User: What chemical problem does this site on fatty acid oxidation complex subunit alpha, from Enterobacterales, pose for a binder?

Expert: It mixes small nonpolar side chains, glycine-containing loops and charged groups. A binder has to cover the greasy parts without burying polar atoms that lack partners. All structures and binding effects here are computed and may be mistaken.

User: Here are the sequences, beginning with a 74-residue minibinder as the template, the best design so far.

Target: MSFENALHEQRAKPSAFQLTIRPDNIGVITIDVPGEKVNTLKAEFVEQVNDVLIRAQQHPALEGLVIVSGKPDSFIAGADITMIAACTTAKEAETLAKKGQSTLAQIAAFQVPVVAAIHGACLGGGLELALACHGRVWLTG

Starting binder: MLELFRQKKSKLESLVKKSKNEEMKKKFYEFGDIIEKKLKKIEGDNSEEARKIRAEIFSMINFYSDMALYVASQ

Predicted complex (target, then binder):
Amino acid sequence: MSFENALHEQRAKPSAFQLTIRPDNIGVITIDVPGEKVNTLKAEFVEQVNDVLIRAQQHPALEGLVIVSGKPDSFIAGADITMIAACTTAKEAETLAKKGQSTLAQIAAFQVPVVAAIHGACLGGGLELALACHGRVWLTG
Amino acid sequence: MLELFRQKKSKLESLVKKSKNEEMKKKFYEFGDIIEKKLKKIEGDNSEEARKIRAEIFSMINFYSDMALYVASQ
């Protein structure tokens, strides 16, 4: 897939995960759920994290990744209540956990250091994501 | 892990007990029982597969805790 096609797919589907590569070759992944005041874990995050990590790997000079929240007072404030309410069986919850774990494993195995820069509320699956990173820093909050 | 979960389960069930959302209470109780059953099945198993299953169970326990807070607010 060409770089132009990857950008087109990103624009056609709103994502909570945005990647910017700094001039010093540090990638910044910003978590910012569109249209909501806080970030909550959503089922679509599994695919969105995978896509953003693939894009980061396409920069061979990349020296590190920083994951930040675009929200003023939270990193990730727990699971989305719509996702909770939609789980009709324990099997569905198990499937979500397995998908989440595979995404966390991709972060943990990433070839360059990944650091979570945390401000505000970081609960449940947000803490899981931060712990999957290679490092963590807590910002003033 | 099993005994710590049993303590957490008891505490969260007490929190959820007063909820008016009977449908979600039922799902919550069922999910807690599934987690406990999975923990019993892997008790004492030190294989690499058991380690992966424990990571999945840990994520299920986090989701269970979020579910309890949601149900208790109903």
């Amino acid at each position: 897939m060409s770089f132009e096609n990857a950008l087109h797919e990103q624009r056609a589907k709103p994502s909570a995960f945005q990647l910017t590569i700094r001039p010093d070759n540090i990638g910044v992944i910003t978590i910012d759920v569109p249209g909501e005041k806080v970030n909550t874990l959503k089922a679509e995050f599994v695919e969105q994290v995978n896509d953003v990590l693939i894009r980061a790997q396409q920069h061979p000079a990349l020296e590190g990744l920083v994951i930040v929240s675009g929200k003023p007072d939270s990193f990730i404030a727990g699971a989305d209540i719509t996702m909770i309410a939609a789980c009709t069986t324990a099997k569905e919850a198990e499937t979500l956990a397995k998908k989440g774990q595979s995404t966390l494993a991709q972060i943990a195995a990433f070839q360059v250091p990944v650091v979570a820069a945390i401000h505000g509320a970081c609960l449940g699956g947000g803490l899981e994501l931060a712990l999957a990173c290679h490092g963590r820093v807590w910002l003033t909050g | 892990m099993l005994e710590l979960f049993r303590q957490k389960k008891s505490k969260l069930e007490s929190l959820v007990k007063k909820s008016k959302n009977e449908e979600m209470k039922k799902k919550f109780y069922e999910f807690g029982d599934i987690i406990e059953k999975k923990l019993k099945k892997i008790e004492g198993d030190n294989s690499e597969e058991a380690r992966k299953i424990r990571a999945e169970i840990f994520s299920m326990i986090n989701f269970y805790s979020d579910m309890a807070l949601y149900v208790a607010s109903q």

Do the binder substitutions M24L and D66V tend to improve or spoil binding?

Expert: They tend to spoil it, the predictions say, and no reliable pose emerges. In the template, M24 on helix 2 touches target I84 and A85, while D66 on helix 3 hydrogen-bonds to the target's A79 backbone. Valine's side chain cannot make that bond, which may contribute.

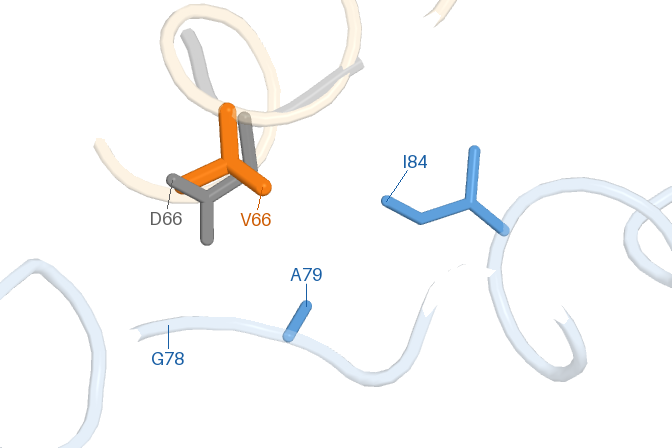
D66V overlaid on the template's pose near target G78, A79 and I84, with the old side chain gray, the new orange and target residues blue. Here and below, any dashes link polar atoms that lie close in one sampled model; some don't hold up in repeat predictions, and the text doesn't count them.

User: In which direction do I34V, A55G and F63V push binding?

Expert: Downward, as modelled, with the pose uncertain. Binder I34 rests on target A90, A55's backbone hydrogen-bonds to target Q101, and F63 covers a nonpolar patch including I84 and A93. Shrinking all three plausibly leaves gaps.

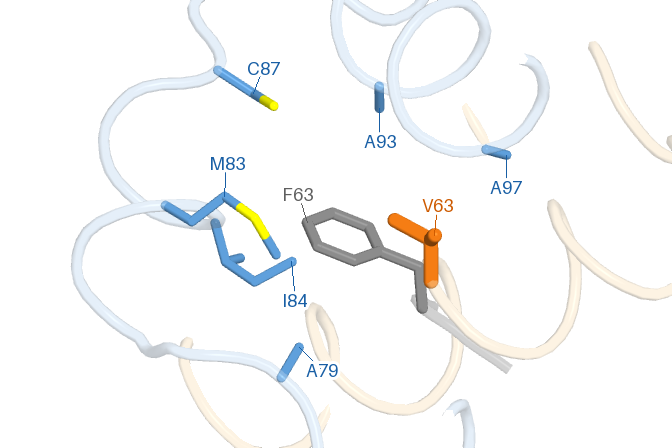
F63V beside target A79, I84 and A93.

User: Is it correct that the E56A, M67F variant outperforms the template?

Expert: No, it is predicted to underperform and has no dependable placement. Binder E56 lies against target K98, and M67 against I84. Alanine gives up a complementary charge, and a rigid ring may fit less easily than methionine.

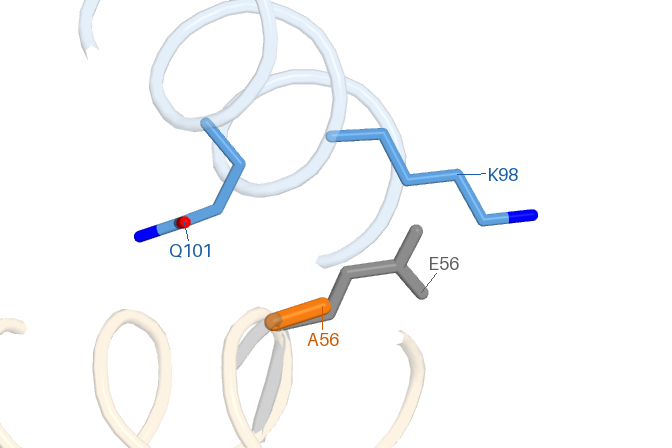
E56A overlaid on the template's pose near target K98 and Q101.

User: Do A55S and E56S enhance binding?

Expert: No, they reduce predicted binding, leaving the pose in doubt. These helix 3 positions face target Q101 and K98. Serine is short, uncharged and less helix-friendly than either original residue, any of which could matter.

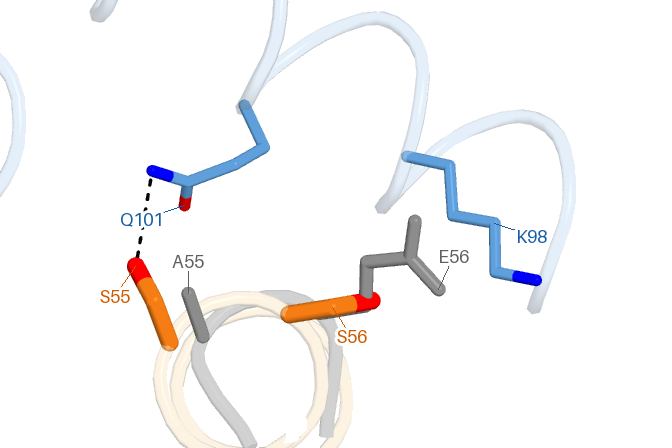
A55S and E56S near target K98 and Q101.

User: Do K27I and D66E improve or spoil it?

Expert: They greatly improve predicted binding, and this becomes the template. Binder K27 touches target T88, whereas I27 reaches T89 too, suggesting that a branched hydrocarbon suits these threonines. The longer E66 keeps the A79 backbone bond and adds contact with G78. Binder F31 and M60 also gain contacts, and neither substitution can claim sole credit.

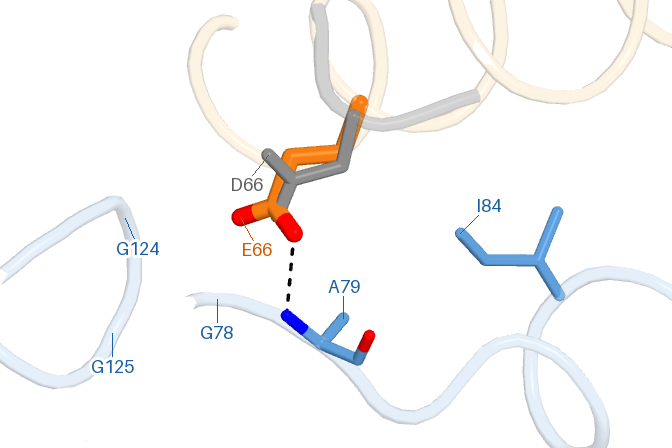
D66E beside target G78, A79 and G124.

User: Which way do A55I, M60F and F63L move it?

Expert: Downward, by prediction. I55 only grazes target Q101, where alanine makes a backbone hydrogen bond. F60 keeps methionine's partners, but L63 loses target A79, C87 and A93. Binder I34 and E56 also leave A90 and K98, so the combination may shift the fit.

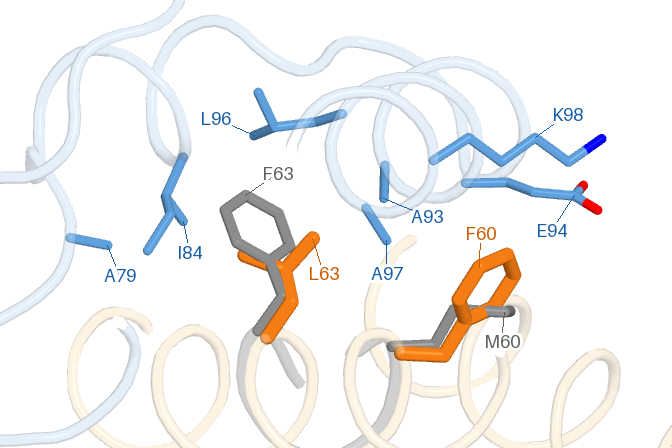
M60F and F63L near target A93, E94, L96 and A97.

User: Would F31L, E56N and E66S outperform the template?

Expert: No, they are expected to fall far short, with no trustworthy pose. They remove the ring lying on target A93 and E94, the acid beside K98 and the acid bonded to A79. Any of those losses could be responsible.

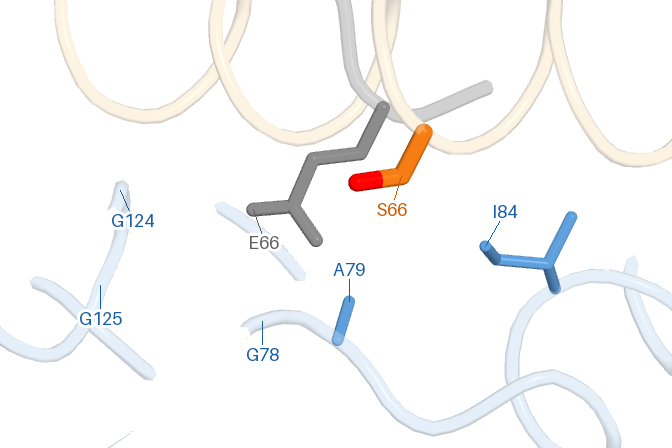
E66S near target G78 and A79.

User: Does the F31E, S59K variant enhance binding?

Expert: No, computed binding drops sharply and the placement is unresolved. Glutamate at 31 would bring like charge toward target E94. Binder S59 hydrogen-bonds to Q101 and E128, in a space that lysine may overfill.

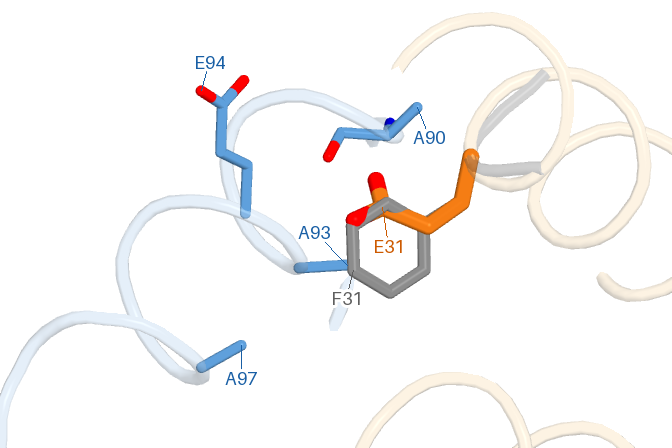
F31E overlaid on the template's pose near target A93 and E94.

User: Do E30R, I34G and E56T tend to help or harm?

Expert: They tend to harm predicted binding. Position 30 hardly meets target A90 either way, and T56 still touches K98, though without a charge. G34 loses isoleucine's contact with A90, and glycine may also loosen helix 2.

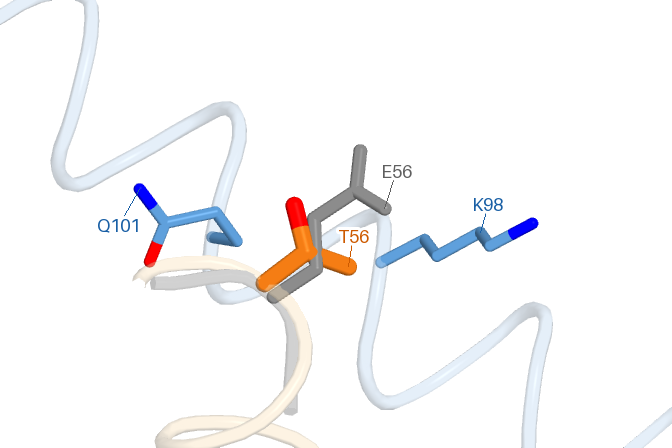
E56T beside target K98 and Q101.

User: Where do M60L and E66R push binding?

Expert: Steeply downward in the predictions. Of methionine's target partners E94, A97 and K98, L60 keeps only E94. R66 trades the A79 backbone bond for salt bridges with D80 and E128, while binder S59 loses its bond to E128. The new charge pairs apparently fail to repay these losses.

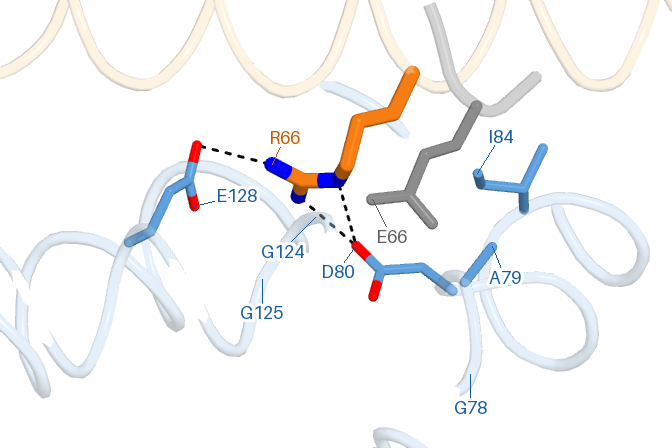
E66R near target A79, D80 and E128.

User: Is it correct that N62H with M67I beats the template?

Expert: No, predicted performance is on par, so the template stays. H62 rests on target E128, which asparagine only brushes, and I67 preserves the contact with I84. Both positions seem to have some latitude.

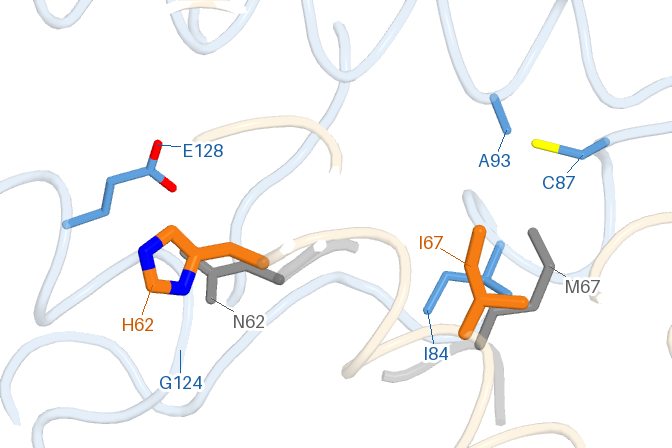
N62H and M67I near target I84 and E128.

User: Do I34V, K38Y and E56K strengthen binding?

Expert: No, they are predicted to weaken it greatly, and no clear pose remains. Valine shortens the side chain on target A90, tyrosine removes the salt bridge to E94, and K56 would face K98 with like charge. Poorer charge pairing is a plausible cause.

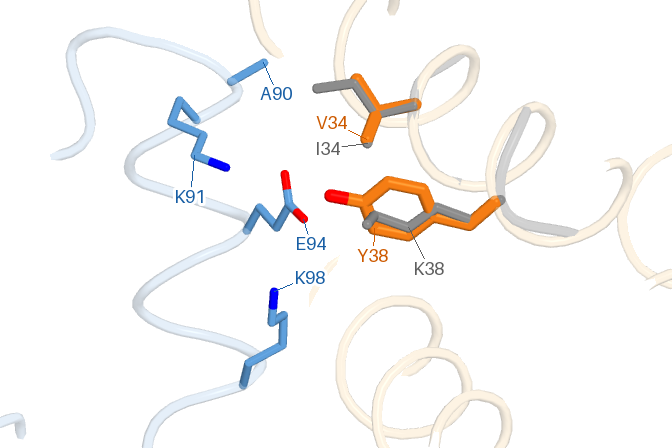
I34V and K38Y overlaid on the template's pose near target A90, E94 and K98.

User: Do L39A and K40E improve or spoil it?

Expert: Seemingly neither, as computed, and they are not kept. These helix 2 positions make no lasting target contact before or after, which probably explains it.

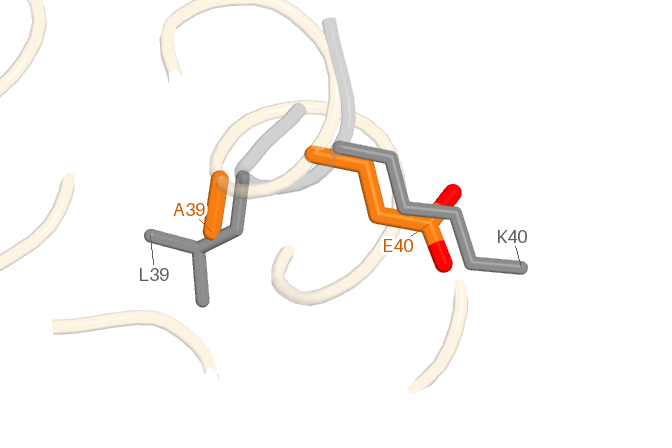
L39A and K40E, with no target residue close enough to draw.

User: In which direction do I27L, E56D and E66Y take it?

Expert: Far downward, by prediction. L27 adds target C87 and A90, D56 stays on K98, and Y66 swaps the A79 bond for backbone bonds with L123, G124 and G125. Binder I34 loses A90 and F63 loses A79. Those losses may matter, but the contacts do not readily explain so large a drop.

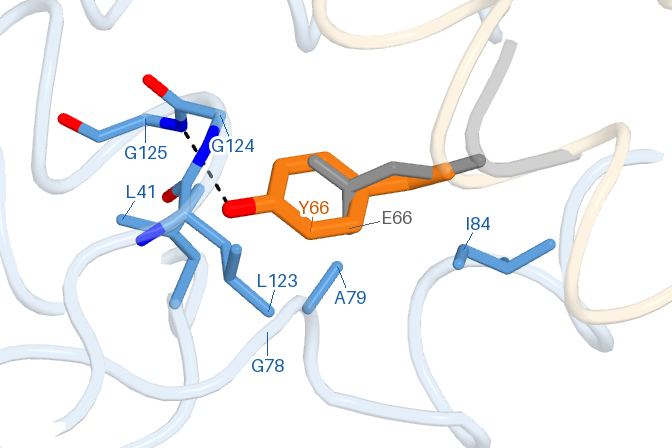
E66Y near target A79, L123, G124 and G125.

User: Does the E22P, F28L, F63L variant outperform the template?

Expert: Yes, it is predicted to, and it becomes the new template. Positions 22 and 28 have no steady target contact before or after. L63 keeps target A93, L96 and A97 but releases A79, I84 and C87, while binder N62 gains a hydrogen bond to E128. The contacts leave the gain unexplained, and F63L also appears in an earlier losing step, so context probably matters.

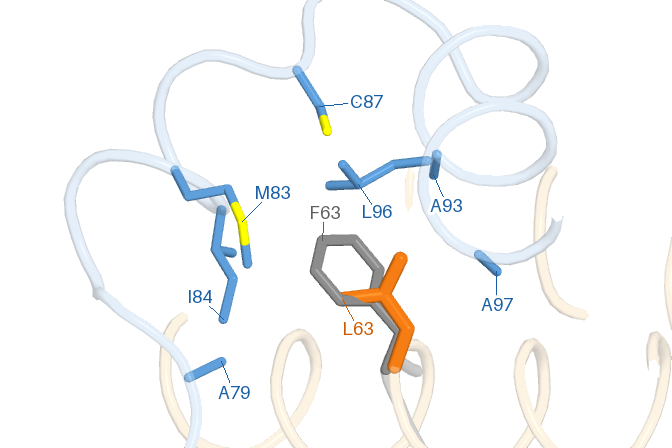
F63L beside target A93, L96 and A97.

User: Do A55G and E66F enhance binding?

Expert: No, modelled binding is much weaker. G55 retains little of alanine's contact with target Q101. F66 touches G78, A79 and G124, but its ring cannot replace glutamate's backbone hydrogen bond, a likely cost.

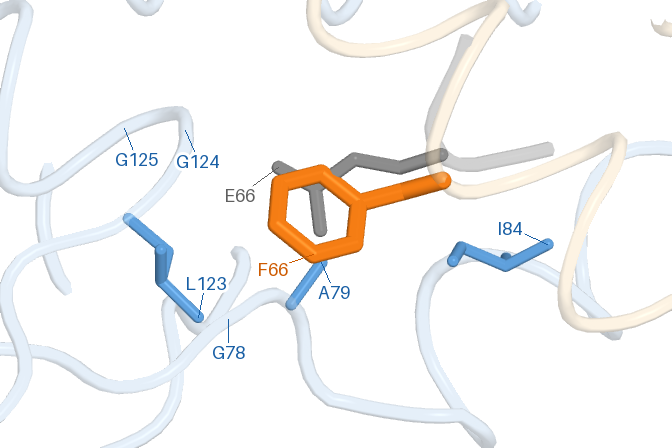
E66F near target G78, A79 and G124.

User: Do E30Q, F31E and E56P tend to improve or spoil it?

Expert: They spoil it badly in the predictions, with no credible pose. Binder E30 is only marginally near target A90, so the likelier causes are an acid replacing the ring on A93 and E94, and proline disrupting helix 3 opposite K98.

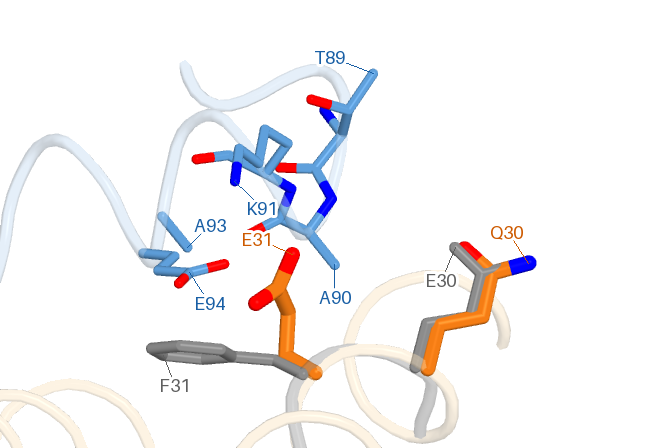
E30Q and F31E overlaid on the template's pose near target A90, A93 and E94.

User: Which way do S10A and A55K push it?

Expert: Nowhere; predicted binding stays about level, and the template stands. Position 10 on helix 1 remains off the interface, and K55 rests on target Q101 as alanine does, perhaps extending its charge into solvent.

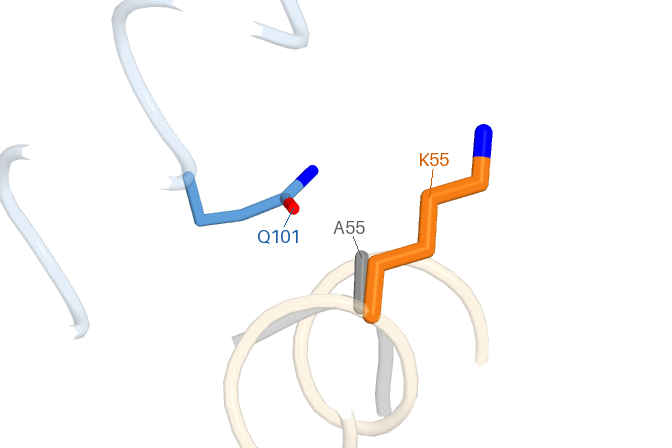
A55K beside target Q101.

User: Which design is best overall?

Expert: The one carrying E22P, K27I, F28L, F63L and D66E. It is predicted to bind far better than the start, with a confidently modelled interface.

Final binder: MLELFRQKKSKLESLVKKSKNPEMKKILYEFGDIIEKKLKKIEGDNSEEARKIRAEIFSMINLYSEMALYVASQ

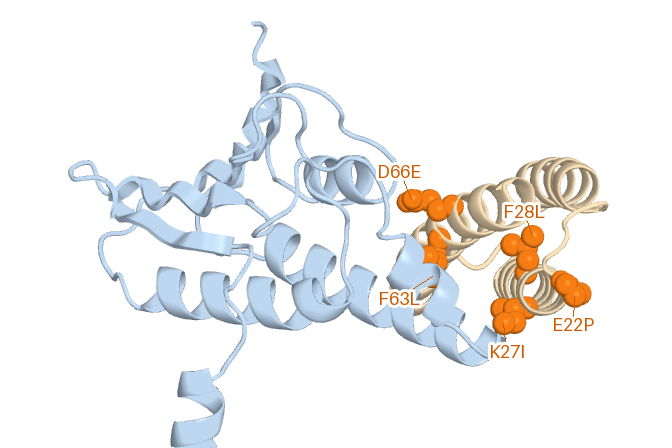
The final complex, with the target pale blue, the binder pale orange and side chains that differ from the start as orange spheres.

User: What does this target want from a binder?

Expert: The predictions favor nonpolar coverage from helices 2 and 3. Binder I27 meets target T88 and T89, F31 meets A93 and E94, and I34 meets A90. M60 and L63 cover the stretch from A93 to K98, while M24, M67 and Y70 gather around I84.

They also favor well-placed polar partners: binder E66 for the target's A79 backbone, S59 for Q101 and E128, N62 for E128, K38 for E94 and E56 beside K98. Positions 55, 62 and 67 accept some variation.

The predictions argue against losing the ring at 31, shrinking 34, placing glycine at 55, or replacing the glutamates at 56 and 66, even for extra contacts. Because every step combines substitutions, these preferences for individual positions remain inferences.